The target is Group-specific protein from Bacillales.

Target sequence: MGHIQTYDWTRNEQASAAKSLREIGIQEKRAVLDADHIIVLLPAGKGSHVELGLALGQGKKVHLYSPNEDVHHLENTTTFYHLPEVDLFIGTLDELIERISIFAT

Starting minibinder sequence: MSEEEKREEKKIELIARLRASGVLANAEVFDAIGYTIEEMEEKVDALVELMRRSAERNRGKDPKYQIKPYGPQTPEELEEYARVLKEEQQ

A model of the two together, with the target as the first chain:
């Protein structure tokens, strides 16, 4: 049910939209591969999870935020959230901001 | 513009700003927390500024520490991004 239907041969606007998506995807891939570390705010969509995978595959540090304990439920988690290079933090956004500020000092 | 339309437009703007600053997010995080539009903007402003200061501190030292913009950067790209997000929610 989460499939994107972004391609339609019947309209010139759809061809232009597909080109824009490609350009955005190239930029997003490059940015992840070039970054020293990544911050991911959960709940996140398909794209953010692909980018998380790219970051993990490059051995990057990931700060993973969740506003609640849902991240620990088997239906809402993945083994990749719990890797050593993933700093999983549960709390408020104010607490996250403070945590990252201390880390970046 | 209706209040609902204003709220949706603001969410897309805030997500674009977060992604441009190196914070991977989508609108679901705001809904999961239950923030008002004002609260969402306040936290996004804080996160974006935090990332900006980190990038400035590391500017010119080592390219691998630079925060690079990504995601939708122009109004046109932002509109396309919003369309894709709506289709994903079907």
């Amino acid at each position: 049910m989460g499939h994107i239907q972004t391609y339609d041969w019947t309209r010139n606007e759809q061809a232009s939209a597909a080109k824009s998506l490609r350009e955005i995807g190239i930029q997003e891939k490059r940015a992840v591969l070039d970054a020293d570390h990544i911050i991911v705010l959960l709940p996140a969509g398909k794209g953010s999870h692909v980018e998380l995978g790219l970051a993990l595959g490059q051995g990057k540090k990931v700060h993973l935020y969740s506003p609640n304990e849902d991240v620990h439920h088997l239906e809402n988690t993945t083994t990749f959230y719990h890797l050593p290079e993933v700093d999983l933090f549960i709390g408020t956004l104010d607490e996250l901001i403070e945590r990252i500020s201390i880390f970046a000092t | 513009m209706s209040e609902e339309e204003k709220r949706e437009e603001k969410k897309i703007e805030l997500i674009a700003r977060l992604r441009a600053s190196g914070v991977l997010a989508n609108a679901e995080v705001f809904d999961a927390i239950g923030y008002t539009i004002e609260e969402m903007e306040e936290k996004v402003d804080a996160l974006v500024e935090l990332m900006r200061r980190s990038a400035e501190r590391n500017r010119g030292k080592d390219p691998k520490y630079q925060i690079k913009p990504y995601g939708p950067q122009t109004p046109e790209e932002l509109e396309e991004y919003a369309r894709v997000l709506k289709e994903e929610q079907q």

Every structure and outcome here is a computational prediction, not a measurement.

The first step, L47W/K64Y, changes binder Leu47, which rests against target Ile97, and Lys64, which grazes target Asp36. This binder is predicted to bind more loosely, so the starting design stays. No reliable bound arrangement emerges. Tryptophan may crowd the Ile97 surface, though either mutation could be responsible.

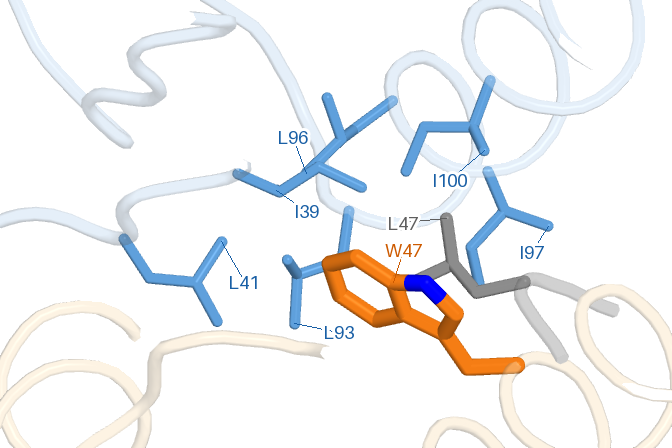
L47W near Leu96 and Ile97, with the old side chain gray, the new one orange and target residues blue. In every panel, a dashed line is a polar contact in that particular model; the description keeps to bonds found in a majority of the models.

L24M/R57A alters binder Leu24, which touches target Ile38, Val40 and Glu51, and Arg57, which meets target Thr105 and hydrogen-bonds to Ala104's backbone. With both, the target should be held about equally tightly in the model, and a tie is not carried forward. Met24 preserves leucine's contacts, including backbone hydrogen bonds to target Ile39 and Leu41. The binder shifts, and Ala57 only skims Ala104.

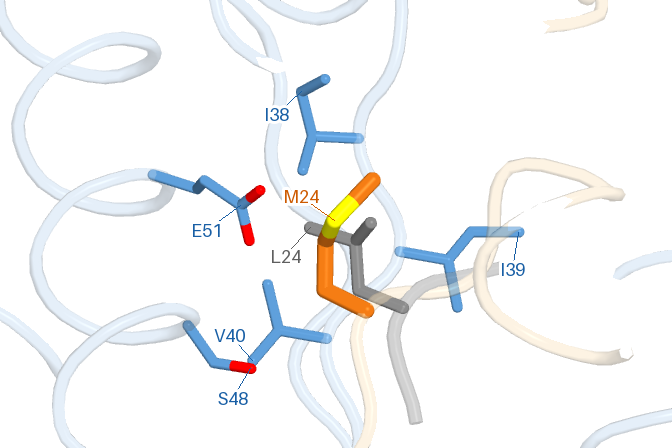
L24M beside target Ile38, Val40 and Glu51.

Q73V replaces a binder loop glutamine with no lasting target contact. Should the binder carry it, predicted affinity holds steady. Despite a shift in the binder's position, valine finds no partner either, which probably explains the tie.

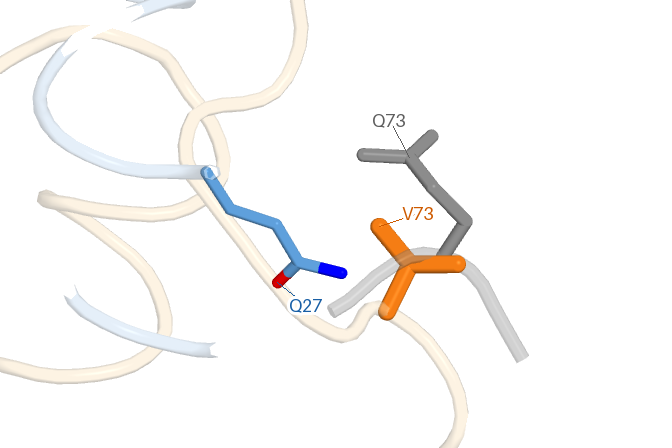
Q73V with target Gln27.

K43M changes a lysine in the binder's third helix that touches target Leu93 and forms a salt bridge with Asp94. The computed affinity trails that of the best design so far. Methionine keeps the Leu93 contact, but the binder moves and the salt bridge disappears, suggesting that the charge matters.

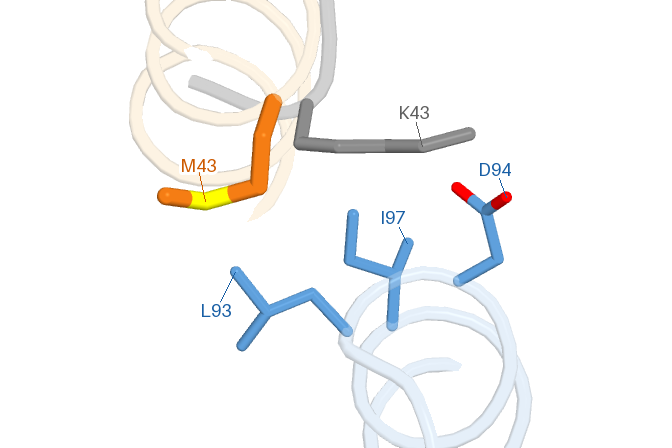
K43M beside target Leu93, Asp94 and Ile97.

In Y70L/V84R, binder Tyr70 starts against target Ala31, while Val84 brushes target Leu21. The variant is predicted to bind much like the best design so far. Leu70 still covers Ala31 and Arg84 lies against Leu21, so the Ala31 contact seems not to require a ring.

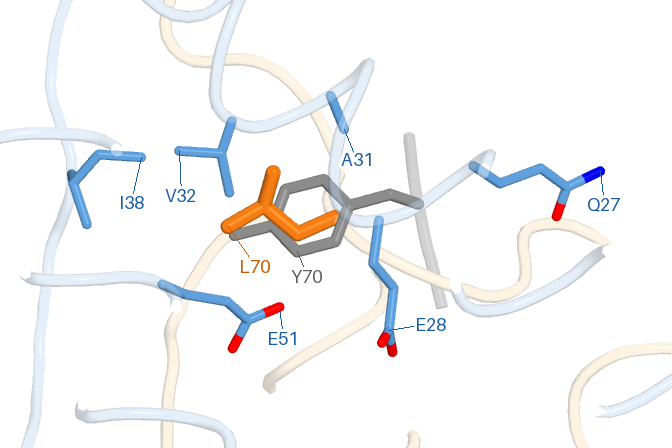
Y70L near target Ala31 and Val32.

A25Y replaces a binder loop alanine that sits against target Leu41. If it is adopted, the target is expected to be held far more weakly. The binder can no longer be placed with confidence. A bulky ring may disrupt the backbone pairing of neighboring binder Leu24.

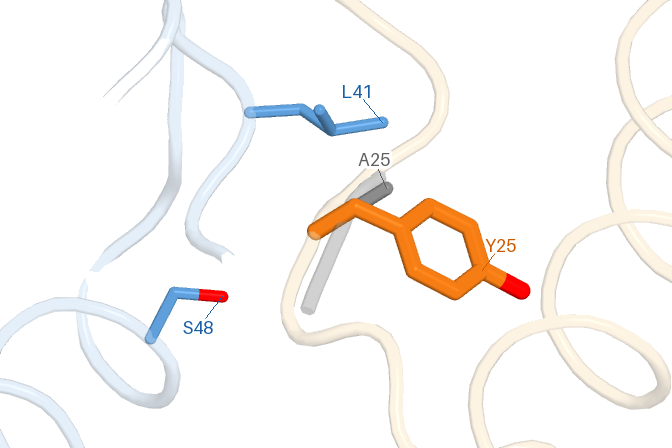
A25Y beside target Leu41 and Ser48.

R57G removes the binder side chain that reaches target Ala104 and Thr105. With glycine there, modelled affinity stays about level. The binder shifts and position 57 loses steady contact, implying that the arginine contributes little in this design.

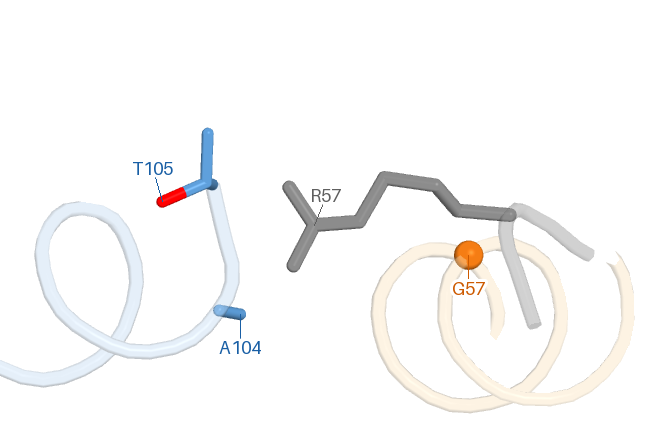
R57G near target Ala104 and Thr105.

L18E changes a leucine in the binder's first helix that only just reaches target Leu41. The resulting predicted affinity falls far short of the best design so far, and no dependable complex appears. Glutamate may bring charge into an oily environment or unsettle the binder's own fold.

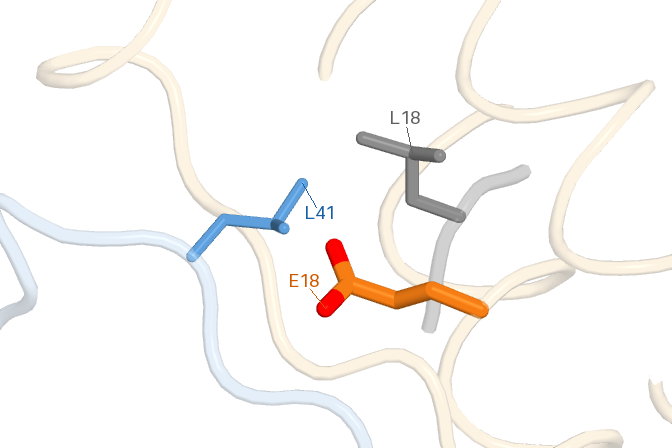
L18E with target Leu41.

G22F adds a ring at binder Gly22, which lightly touches target Ile39. This binder is computed to bind about as tightly as before. It repositions, with Phe22 meeting target Ala31 and Ala35 and pairing its backbone with Ile39. Losing glycine's flexibility may offset those extra contacts.

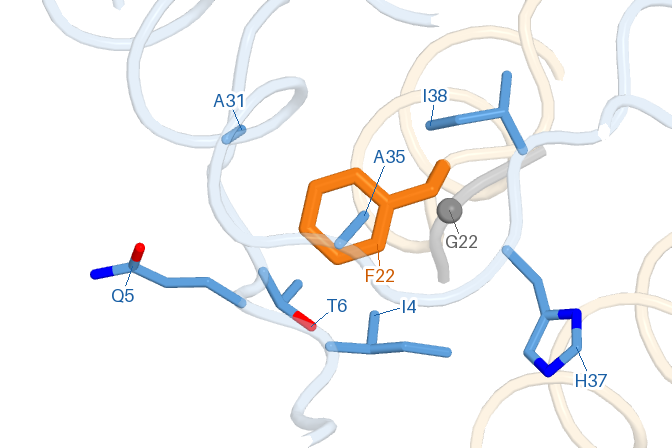
G22F near target Ala31, Ala35 and Ile38.

A25M again replaces the binder alanine facing target Leu41. Should it be adopted, the predicted hold on the target weakens. The bound arrangement is uncertain, but the result suggests that even a flexible side chain can be too large here.

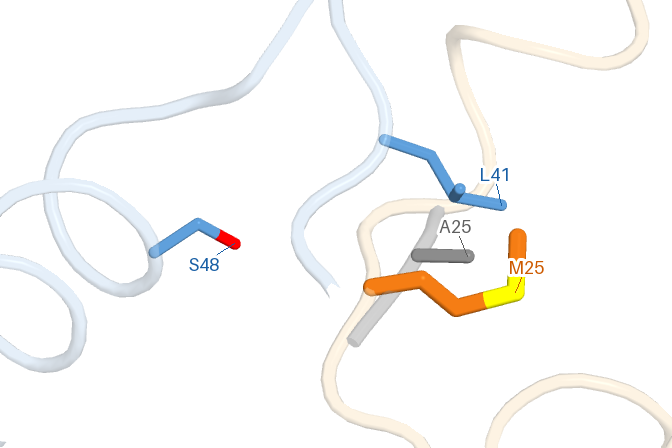
A25M beside target Leu41 and Ser48.

I33V shortens a residue in the binder's second helix that contacts target Pro67 and Leu93. With this mutation, predicted affinity rises, making it the best design so far. Valine retains both partners. Binder Met40 now reaches target Leu93 and binder Ala46 reaches target Ile97, while binder Val29 leaves target Leu42. The smaller side chain may let the third helix settle closer.

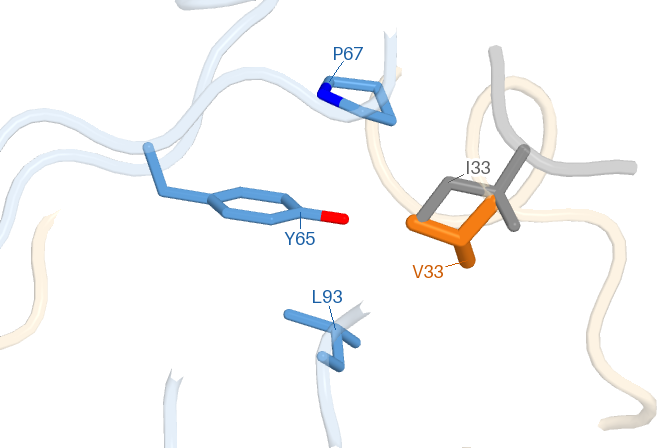
I33V among target Tyr65, Pro67 and Leu93.

The next step applies V84R alone, at a binder valine that now touches target Leu21 and Ile24. The computed affinity roughly equals that of the best design so far. Arginine merely grazes Ile24, so valine's contacts probably add little.

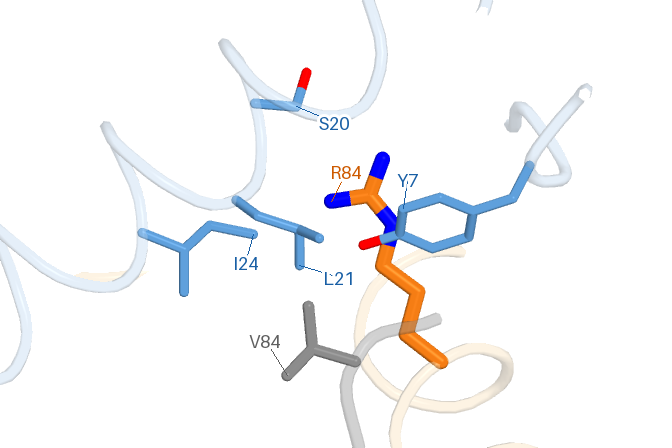
V84R near target Ser20, Leu21 and Ile24.

A32Y enlarges a binder alanine lying against target Pro43. The variant is predicted to bind more loosely and is dropped. Tyrosine reaches both Pro43 and Pro67 of the target, but binder Asn26 loses a hydrogen bond to target Ser48. Accommodating the ring may disturb that nearby loop.

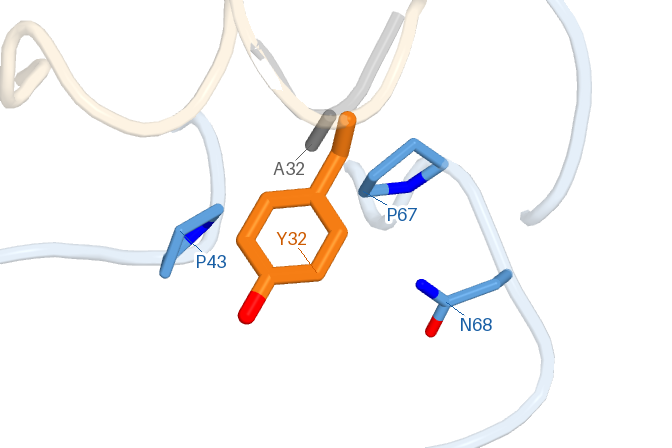
A32Y beside target Pro43, Pro67 and Asn68.

R19A truncates the binder arginine that forms salt bridges with target Glu28 and Glu51 and, in the starting design, a hydrogen bond with Ser48. With alanine, the target is expected to be held much more weakly. No trustworthy placement remains, consistent with arginine anchoring the binder to this acidic patch.

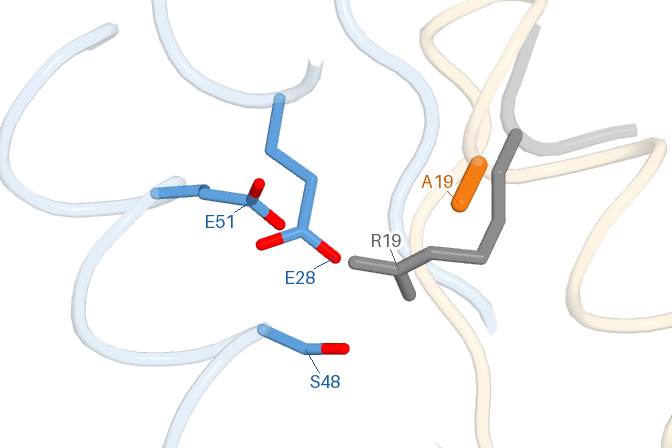
R19A with target Glu28, Ser48 and Glu51.

V23I/L50A changes binder Val23, against target Ile39 and Leu41, and Leu50, against target Ile97, Ile100 and Ser101. When the binder carries both, modelled affinity rises, and they join I33V. Ile23 keeps valine's partners, while Ala50 retains only Ile100. Binder Leu47, Met51 and Arg57 gain contacts with target Leu96, Ile100 and the Ser101 backbone, respectively. Alanine may let the helix approach, or isoleucine may fill its space better; this step cannot separate them.

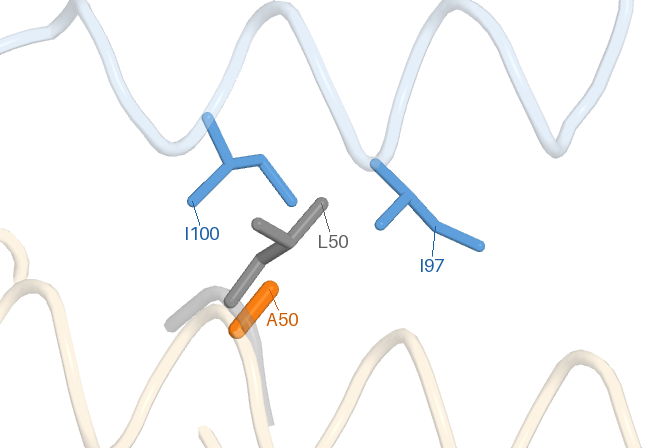
L50A near target Ile97 and Ile100, with the old binder overlaid on the new pose.

R83I replaces an arginine in the binder's fourth helix that touches target Ala17. Its predicted affinity about matches that of the best design so far. Isoleucine makes no steady contact, the binder shifts, and binder Glu80 loses its hydrogen bond to target Ser20. This region appears forgiving.

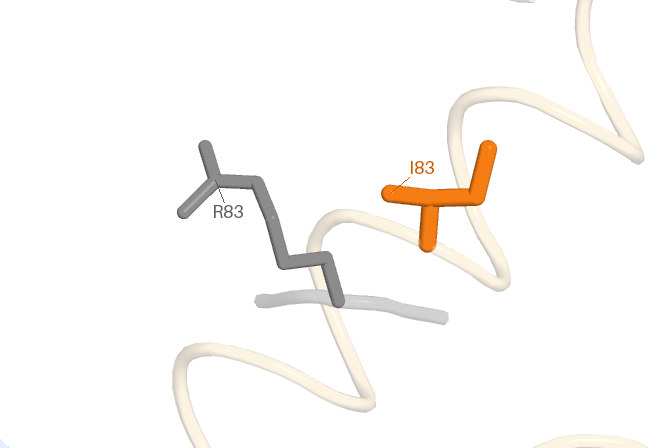
R83I with the old binder overlaid on the new pose and no target residue close enough to draw.

A25P substitutes proline for the binder alanine on target Leu41. This binder is predicted to bind far more loosely. Pro25 still touches Leu41, and binder Val29 and Lys68 gain contacts, but binder Asn26 loses hydrogen bonds to target Gly45 and Ser48, and binder Val33 leaves target Leu93. Proline's constrained backbone probably distorts the loop.

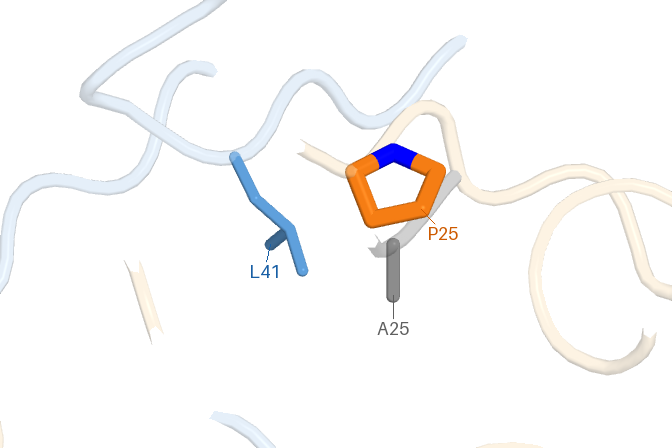
A25P with target Leu41.

N58M changes an asparagine in the binder's third helix that brushes target Ala104. With it adopted, the target is predicted to be held more tightly, and the mutation is kept. Methionine nestles against target His37, Phe103 and Ala104, where a long nonpolar chain plausibly suits the rings. Binder Lys61 gains a hydrogen bond to Ala104's backbone, and binder Arg57 and Tyr65 meet target Thr105 and Asp36, though binder Glu80 loses some contact with target Ser20.

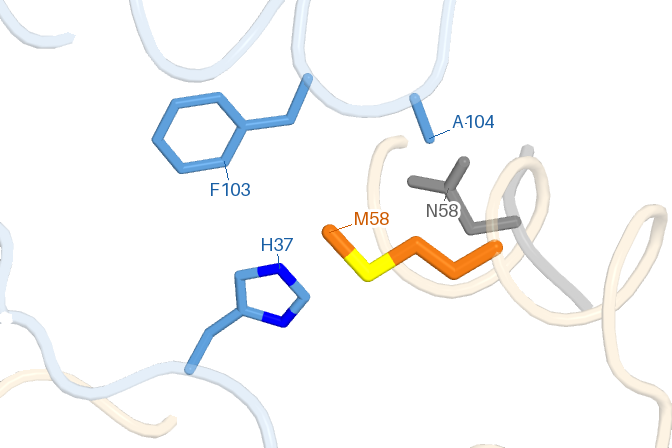
N58M among target His37, Phe103 and Ala104.

The best design overall carries V23I/I33V/L50A/N58M and is predicted to bind far better than the start, with a confidently modelled interface.

Final sequence: MSEEEKREEKKIELIARLRASGILANAEVFDAVGYTIEEMEEKVDALVEAMRRSAERMRGKDPKYQIKPYGPQTPEELEEYARVLKEEQQ

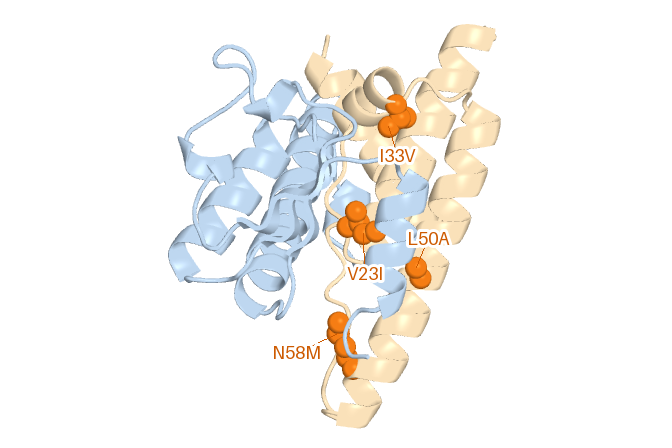
The final complex, with the target pale blue, the binder pale orange and the mutated side chains as orange spheres.

Against this target, the predictions favor positive charges at binder positions 19 and 43: arginine for target Glu28 and Glu51, and lysine for Asp94. They favor a binder loop paired with the backbone of target Ile39 and Leu41, with a branched hydrophobic residue at 23, leucine or methionine at 24, alanine at 25 and Asn26 free to hydrogen-bond. Along the target helix from Leu93 to Ile100, modest nonpolar binder residues fare best: valine at 33, leucine at 47 and alanine at 50, although the latter two positions are tested only in paired mutations. Methionine at 58 suits the patch around target His37 and Phe103.

The predictions disfavor bulk or proline at binder position 25, tyrosine at 32, glutamate at 18 and removal of either anchoring charge. The substitutions tried at 22, 57, 70, 73, 83 and 84 make little computed difference.